A phenylalanine on a target helix, just beyond a short leucine–proline loop, is the most distinctive residue of this site on a DUF4442 domain-containing protein from Gammaproteobacteria. Around it, nonpolar side chains are interspersed with arginines, and a 69-residue minibinder meets this surface with two helices. All structures and effects described here are computed, and none rests on a binding measurement.

Target sequence: MTANNRLHGIVKRINQLPGFARSRTLSLFFGRAVPFTGTVGIKIESLDENQCVISLSNKRRVQNHIGGVHAVASLLLAESATGFLVGLNVPDDKVPVIKTMRADYTKRAKGDMRVVASVTPEQQQRMKNDEKGEAPIQVTIHDAEDKEPITIEMIWAWTPKRR

Starting binder sequence: SIEALLFLATLAMLLEQDPDFSDEEDDQVFDEIFNLIDEEFSDEEEIYKSAKDFFKRFRKERKERKKKQ

Structure prediction before any mutation:
Amino acid sequence: MTANNRLHGIVKRINQLPGFARSRTLSLFFGRAVPFTGTVGIKIESLDENQCVISLSNKRRVQNHIGGVHAVASLLLAESATGFLVGLNVPDDKVPVIKTMRADYTKRAKGDMRVVASVTPEQQQRMKNDEKGEAPIQVTIHDAEDKEPITIEMIWAWTPKRR
Amino acid sequence: SIEALLFLATLAMLLEQDPDFSDEEDDQVFDEIFNLIDEEFSDEEEIYKSAKDFFKRFRKERKERKKKQ
């Protein structure tokens, strides 16, 4: 294989575990690999090369002064979900970087938060084949009432590793 | 492989959190651990023996912790 992705190999192995162990193992692995996500308590519900689903419990350590999930923690969820997906798809000889994070807070979020991010086959081919580029990564966030209180735009770029 | 070692370390971390798994669920996780060790490290004698010994001791210690509860 001319395009190697070691992270994808590990995730495939985790996804071969019995179903009851997958989410906890994903969450431990990525919480150690990206300590900020572990510190915040992000739970990876599921992850493969096509989709990432993560959640965050509305606990005191992530709350704003009025008892909701802090606005920046909600943005971190979206950045994490899209970043994990891009990390699984961009070959190891390239560096993924966030280019744009935009969030419009249109309603007050209530309770726990859940993010779903996905990539298309065309985006995956561009990440594998193009020396550099960028892509908007589909991402939505929902609160405990299954409302979409925040609209999000995440654009990731990739460039060759230098030196 | 380094990827296999990272995965083993992650499974050790999972079990160290002392999750409330049934005895059958524990057995399934340890089966996956030992299968991984056999698949990835059988040609590397020192790593193979070290990994097997570590997880055998780990399993024994976990069983003893669960009995004390």

Each variant is built on, and compared with, the best design so far, called the reference. The first swap is Gln28→Phe, on binder helix 2, where the glutamine lies against target Phe20. According to the calculation, it appears to compromise binding. No reliable pose emerges, so poor accommodation of a rigid ring is only a possible cause.

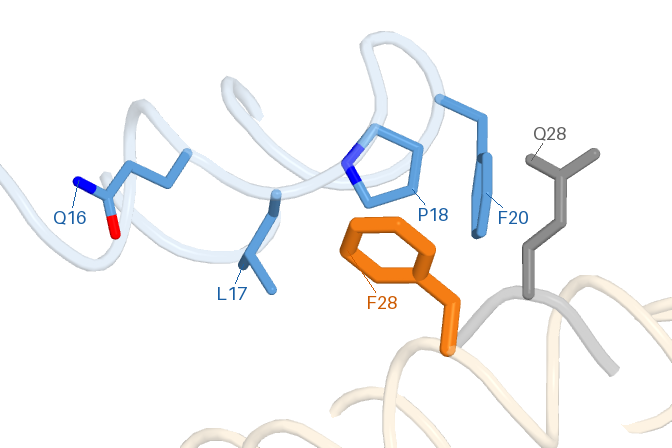
Gln28→Phe beside target Gln16, Leu17, Pro18 and Phe20, with the old side chain gray, the new one orange and target residues blue. Here and below, any dashes link polar atoms that lie close in one sampled model; a bond that most other predictions lack is treated as absent in the text.

Ala9→Lys alters a helix 1 position with no steady target contact. With this swap the predicted verdict is improvement, and Lys9 enters the reference. The lysine makes no steady contact either, although binder Gln28 gains target Pro18. The contacts do not readily explain the benefit.

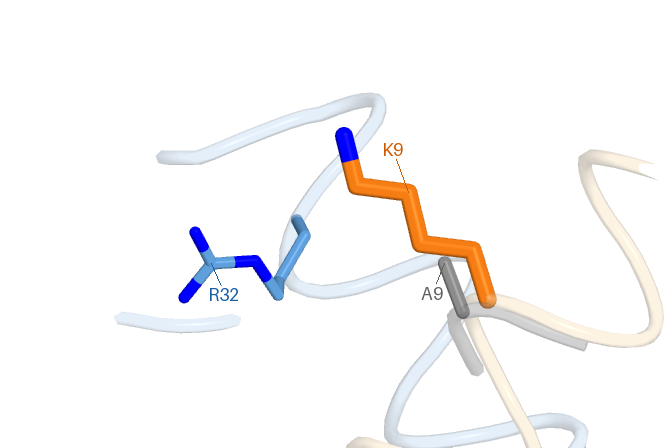
Ala9→Lys, shown with target Arg32.

Met13→Tyr and Leu36→Glu replace residues that rest on target Arg32 and Arg13, respectively. Predicted affinity stands far below that of the reference. The binder cannot be placed with confidence; either the added ring or the loss of nonpolar packing along Arg13 could be responsible.

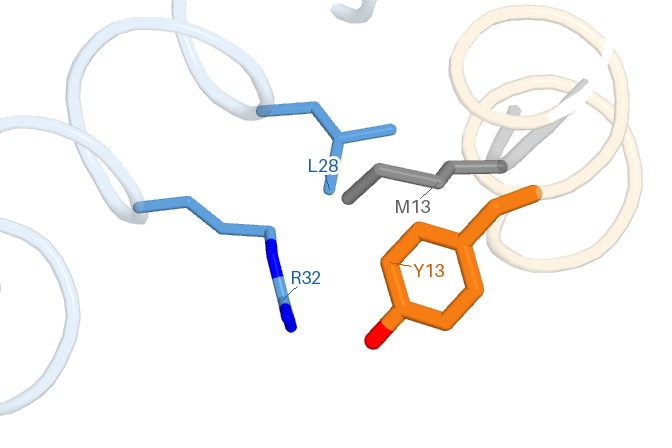
Met13→Tyr laid onto the earlier design's pose, with target Leu28 and Arg32.

Gln28→Met returns to the glutamine that now touches target Pro18 and Phe20. The predicted call is essentially no effect on binding, and the reference stays. Methionine keeps both contacts, suggesting that a flexible chain serves here with or without an amide.

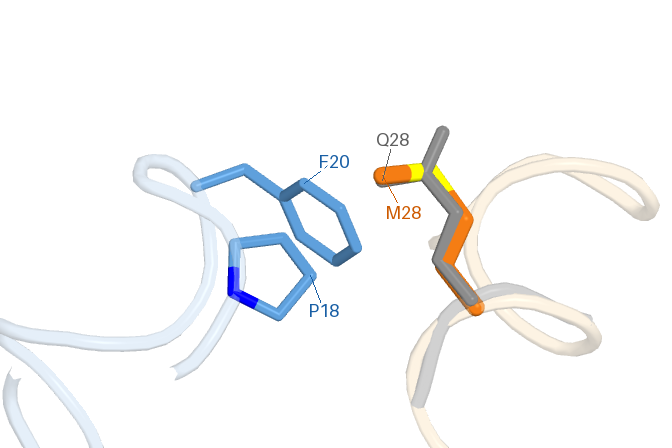
Gln28→Met beside target Pro18 and Phe20.

Phe7→Trp enlarges a helix 1 ring that contacts target Arg13, Ile14 and Leu17. In the model, it appears to compromise binding severely. No dependable pose is found, perhaps because the indole needs more room than these residues leave.

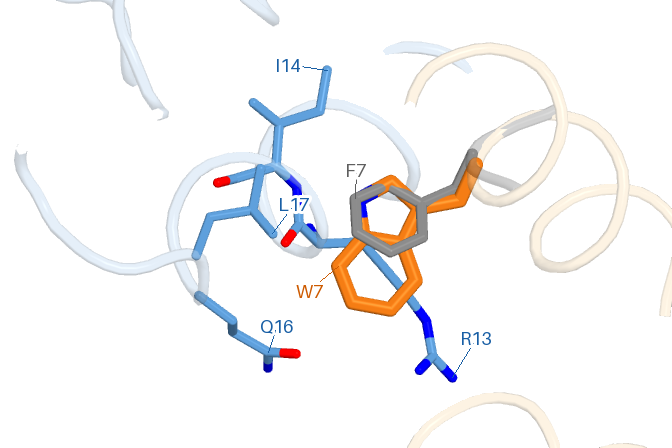
Phe7→Trp among target Arg13, Ile14, Gln16 and Leu17.

Leu14→Tyr and Glu32→Phe change one residue on each helix: the leucine meets target Arg24 and Leu28, and the glutamate meets Leu17. The expected result is better binding, and both swaps are carried forward. Tyr14 adds target Ala21 and Thr25, Phe32 adds Gln16, and binder Gln28 loses Pro18. Broader packing may help, as may replacing a charge beside nonpolar Leu17, but this variant cannot separate the two.

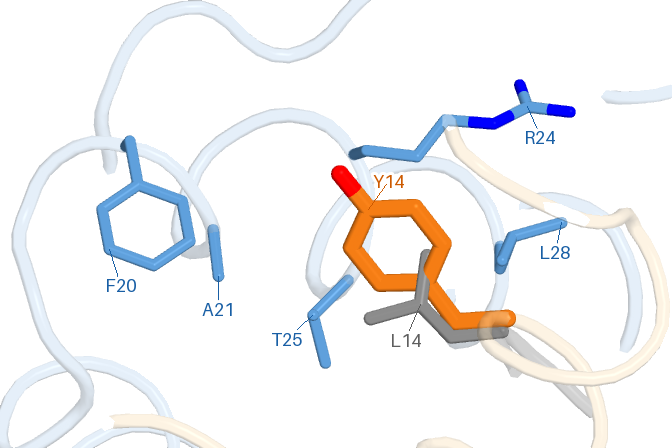
Leu14→Tyr with target Phe20, Ala21, Arg24, Thr25 and Leu28.

Met13→Tyr is next paired with Gln28→Ile, at positions touching target Arg32 and Phe20, respectively. Computed affinity falls far below the reference. Tyr13 adds target Leu28, Ile28 trades Phe20 for Pro18, and binder Glu40 gains packing against Arg13, while binder Thr10 loses Thr25. The ring or the branched chain may shift the helices enough to outweigh the new contacts.

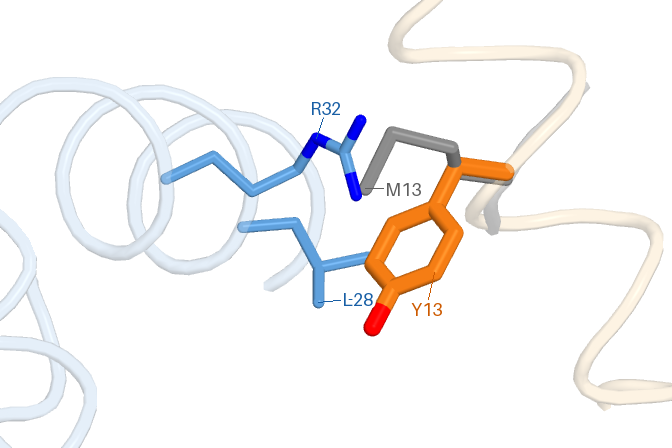
Met13→Tyr beside target Leu28 and Arg32.

Phe7→Val and Glu25→Gln shrink the residue against target Arg13, Ile14 and Leu17 and neutralize one against Phe20. The prediction is greatly enhanced binding, and this variant becomes the reference. Val7 retains Arg13 and Ile14, and Gln25 retains Phe20, while binder Leu11 gains target Thr25 and Gln28 regains Pro18. A smaller residue at position 7 may let helix 1 settle closer, consistent with the tryptophan result, although the lost charge could also contribute.

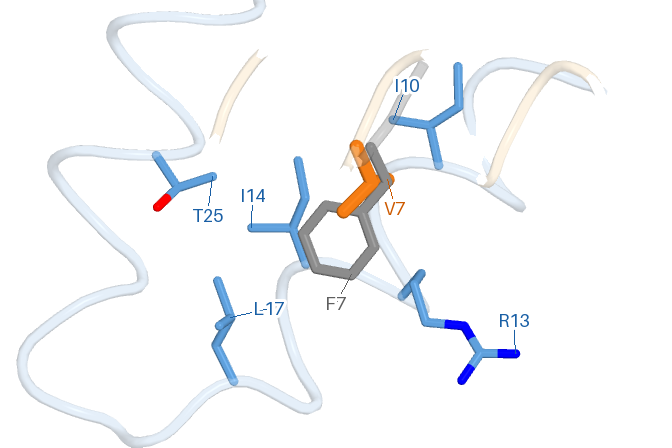
Phe7→Val with target Ile10, Arg13, Ile14, Leu17 and Thr25.

Ile2→Asp and Tyr14→Leu alter a residue that only grazes target Arg6 and the ring that spans Ala21, Arg24, Thr25 and Leu28. By the calculation, the pair appears neutral and is not adopted. Asp2 remains peripheral, and Leu14 keeps only Arg24 and Leu28; binder Gln17 gains packing against Arg24 as Leu11 loses Thr25. The tyrosine's extra reach may therefore matter little.

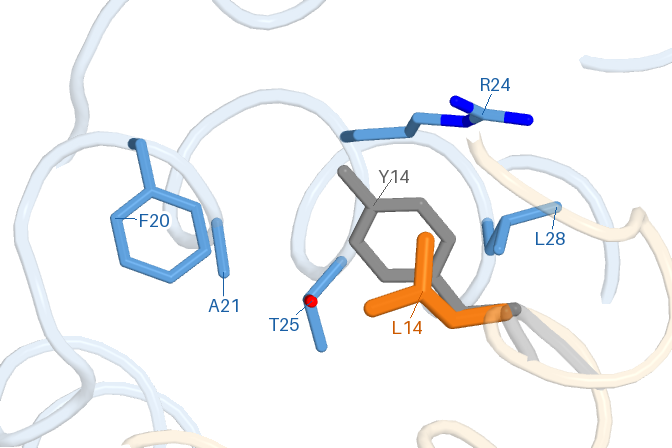
Tyr14→Leu with target Phe20, Ala21, Arg24, Thr25 and Leu28.

Gln28→Asn shortens the side chain on target Pro18 and Phe20, while Leu36→Phe enlarges one on Arg13. The predicted verdict is impairment. Both residues keep their partners, but binder Val7 loses target Ile14, Leu11 loses Thr25, and Phe32 loses a contact it has acquired with Arg13. These scattered losses suggest that one or both swaps disturb the binder's seating.

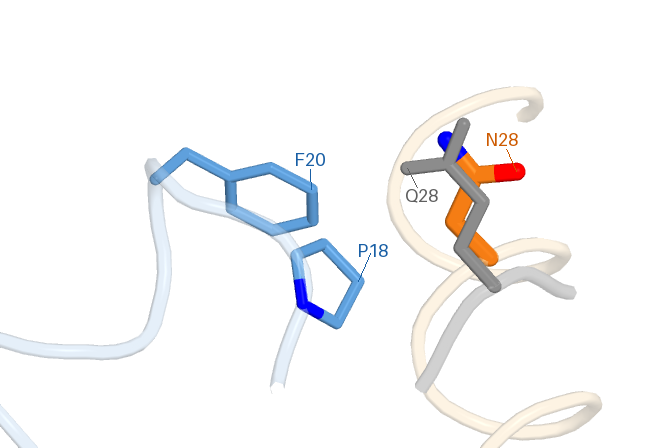
Gln28→Asn beside target Pro18 and Phe20.

Leu11→Tyr and Gln25→Met replace the leucine on target Leu17 and Thr25 and a glutamine on Phe20. Modelled affinity lies far below that of the reference. Tyr11 holds only Leu17, Met25 stays on Phe20, and binder Phe32 loses Arg13. Tyrosine may be too large for the leucine's place, though its effect is not isolated.

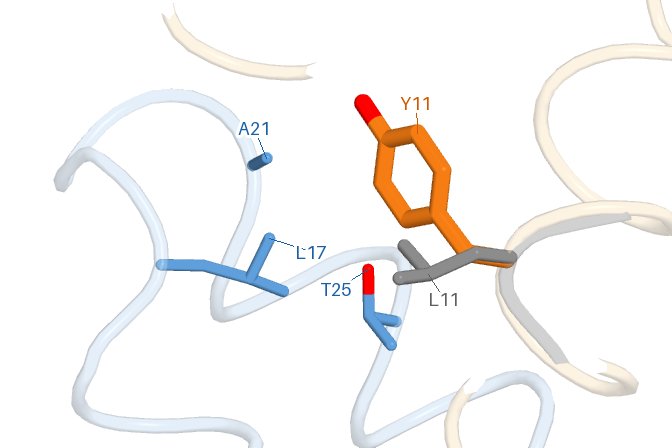
Leu11→Tyr with target Leu17, Ala21 and Thr25.

Tyr14→Gln and Gln28→Ala remove the ring on target Ala21, Arg24, Thr25 and Leu28 and trim the chain on Pro18 and Phe20. The predicted call is reduced binding. Gln14 touches Arg24 and hydrogen-bonds to Thr25, and Ala28 keeps both partners, but binder Gln17 loses its hydrogen bond to Arg24 and its contact with Leu28. The new polar bond plausibly fails to compensate for the thinner cover over Leu28.

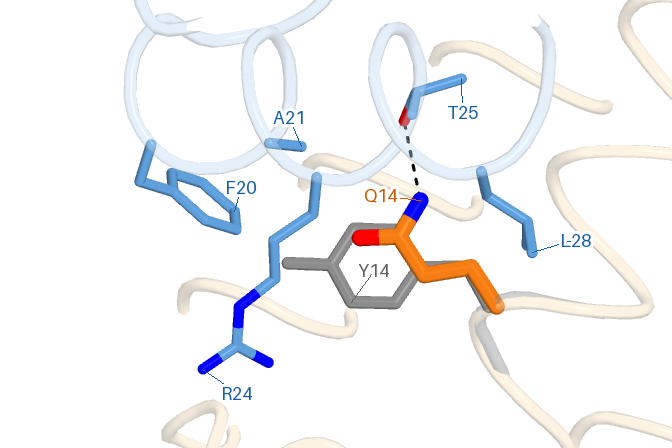
Tyr14→Gln with target Phe20, Ala21, Arg24, Thr25 and Leu28.

Met13→Phe and Phe32→Val exchange the methionine on target Arg32 and the ring on Arg13, Gln16 and Leu17. In the model, they appear to weaken binding. Phe13 adds Leu28, whereas Val32 reaches only Leu17. Binder Ile2 gains target Arg6, but Gln17 loses Leu28, Gln28 loses Pro18, and Glu39 loses its salt bridge to Arg13. Valine may be too short, or a ring at position 13 may be unsuitable, as the two Tyr13 variants also hint.

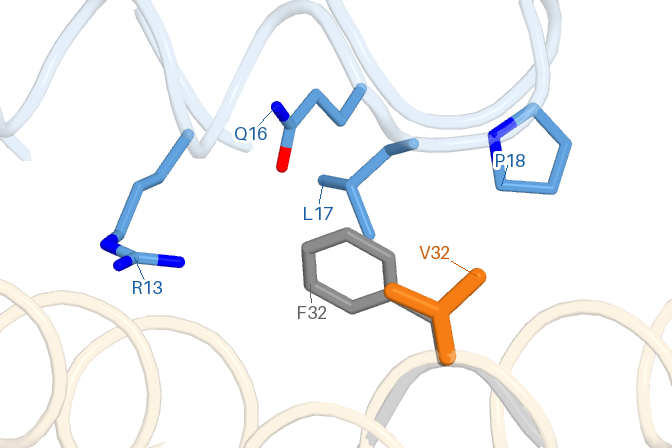
Phe32→Val with target Arg13, Gln16, Leu17 and Pro18.

Tyr14→Leu and Gln25→Glu restore two starting residues, where tyrosine covers target Ala21, Arg24, Thr25 and Leu28 and glutamine touches Phe20. The computed verdict is no appreciable change, so the reference holds. Leu14 gives up Ala21 and Thr25, and Glu25 keeps Phe20. Since the charge seems tolerated, Val7 is the likelier source of the earlier large gain.

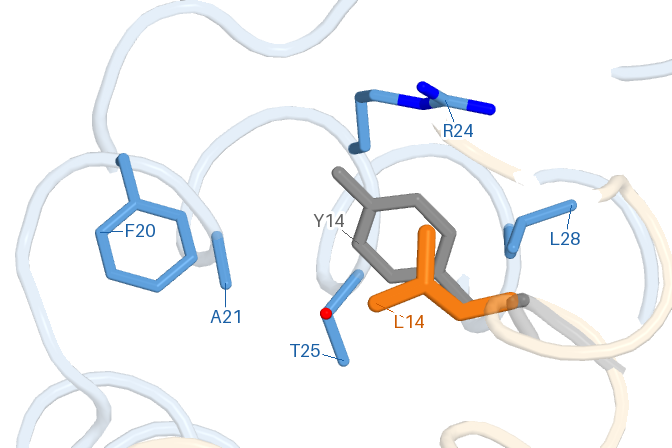
Tyr14→Leu beside target Phe20, Ala21, Arg24, Thr25 and Leu28.

Thr10→Met and Leu11→Asn alter neighbors on helix 1, the first against target Thr25, Leu28 and Phe29, the second against Leu17 and Thr25. Expected affinity stands far below the reference. Without a trustworthy pose, crowding by methionine and burial of a polar amide remain conjectures.

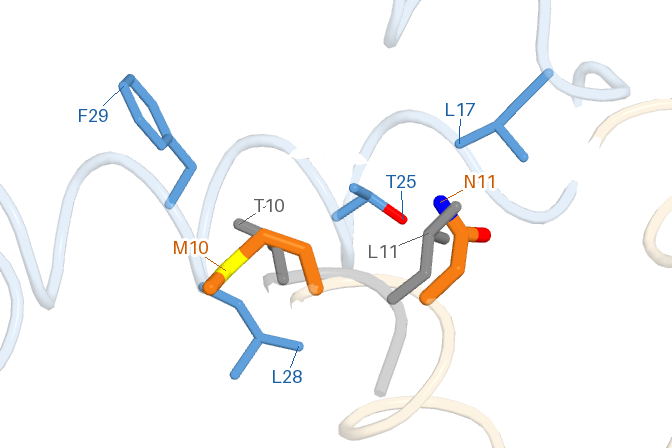
Thr10→Met and Leu11→Asn with target Leu17, Thr25, Leu28 and Phe29.

Leu11→Pro and Phe21→Ala replace that same leucine on target Leu17 and Thr25 and the binder loop residue on Phe20. The prediction is sharply reduced binding. The placement of the binder is again uncertain; proline probably distorts helix 1, and alanine cannot offer Phe20 an aromatic partner.

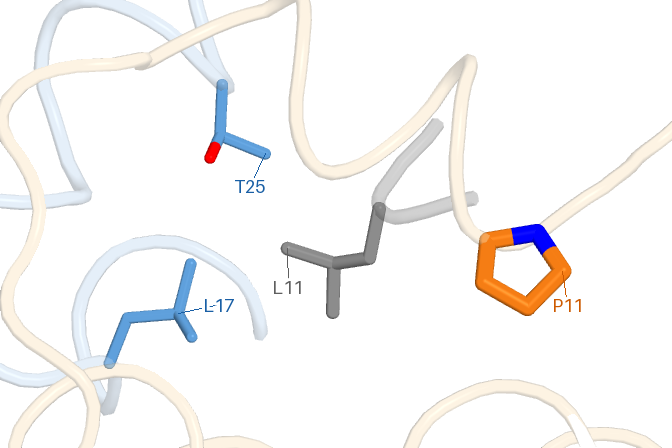
Leu11→Pro laid onto the earlier design's pose, with target Leu17 and Thr25.

Tyr14→Leu alone removes the ring from target Ala21, Arg24, Thr25 and Leu28. According to the calculation it appears neutral, and the tyrosine stays. Leucine keeps Arg24 and Leu28, while binder Leu11 loses Thr25. The extra contacts thus seem dispensable in this background, which points indirectly to Phe32 as the useful half of their joint introduction.

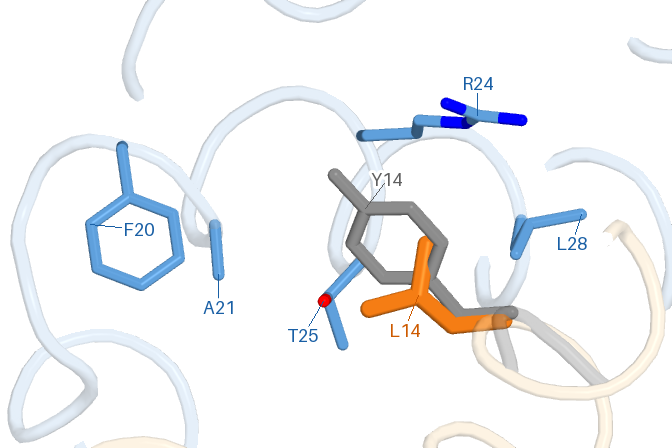
Tyr14→Leu among target Phe20, Ala21, Arg24, Thr25 and Leu28.

The best design overall carries Phe7→Val, Ala9→Lys, Leu14→Tyr, Glu25→Gln and Glu32→Phe, and is predicted, with a confidently modelled interface, to bind far better than the start.

Final binder sequence: SIEALLVLKTLAMYLEQDPDFSDEQDDQVFDFIFNLIDEEFSDEEEIYKSAKDFFKRFRKERKERKKKQ

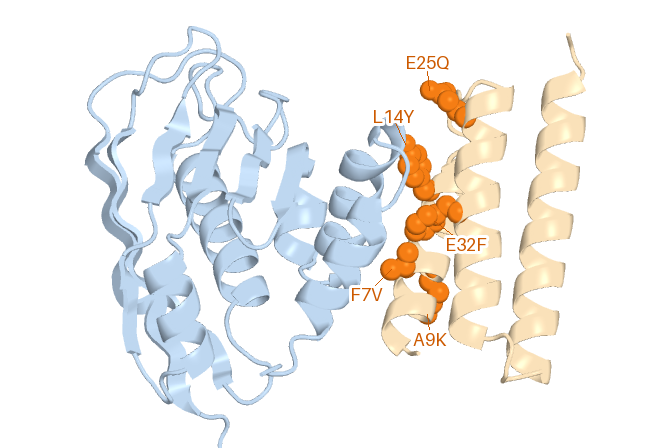
The whole final complex, with the target pale blue, the binder pale orange and side chains that differ from the start as orange spheres.

Against this target, the predictions favor modestly sized side chains along the middle of binder helix 1: valine at position 7 against target Arg13 and Ile14, threonine at 10 against Thr25, Leu28 and Phe29, and leucine at 11 against Leu17 and Thr25. Position 14 can cover target Arg24 and Leu28 with either leucine or tyrosine, and flexible methionine at 13 suits Arg32. Lysine is preferred to alanine at 9, for reasons the contacts leave open.

Elsewhere, the favored design surrounds target Phe20 with binder Phe21, Val29, glutamine or glutamate at 25, and glutamine or methionine at 28. Binder Phe32 covers target Arg13, Gln16 and Leu17, and Leu36 also rests on Arg13. Binder Glu39 and Glu40 form salt bridges to that arginine, as Glu3 does to Arg6, although these acids and Val29 are never varied. The predictions argue most directly against tryptophan at 7 and phenylalanine at 28. On the weaker evidence of paired swaps, they also discourage rings at 13, glutamine at 14, valine at 32, and replacement of Thr10, Leu11, Phe21 or Leu36.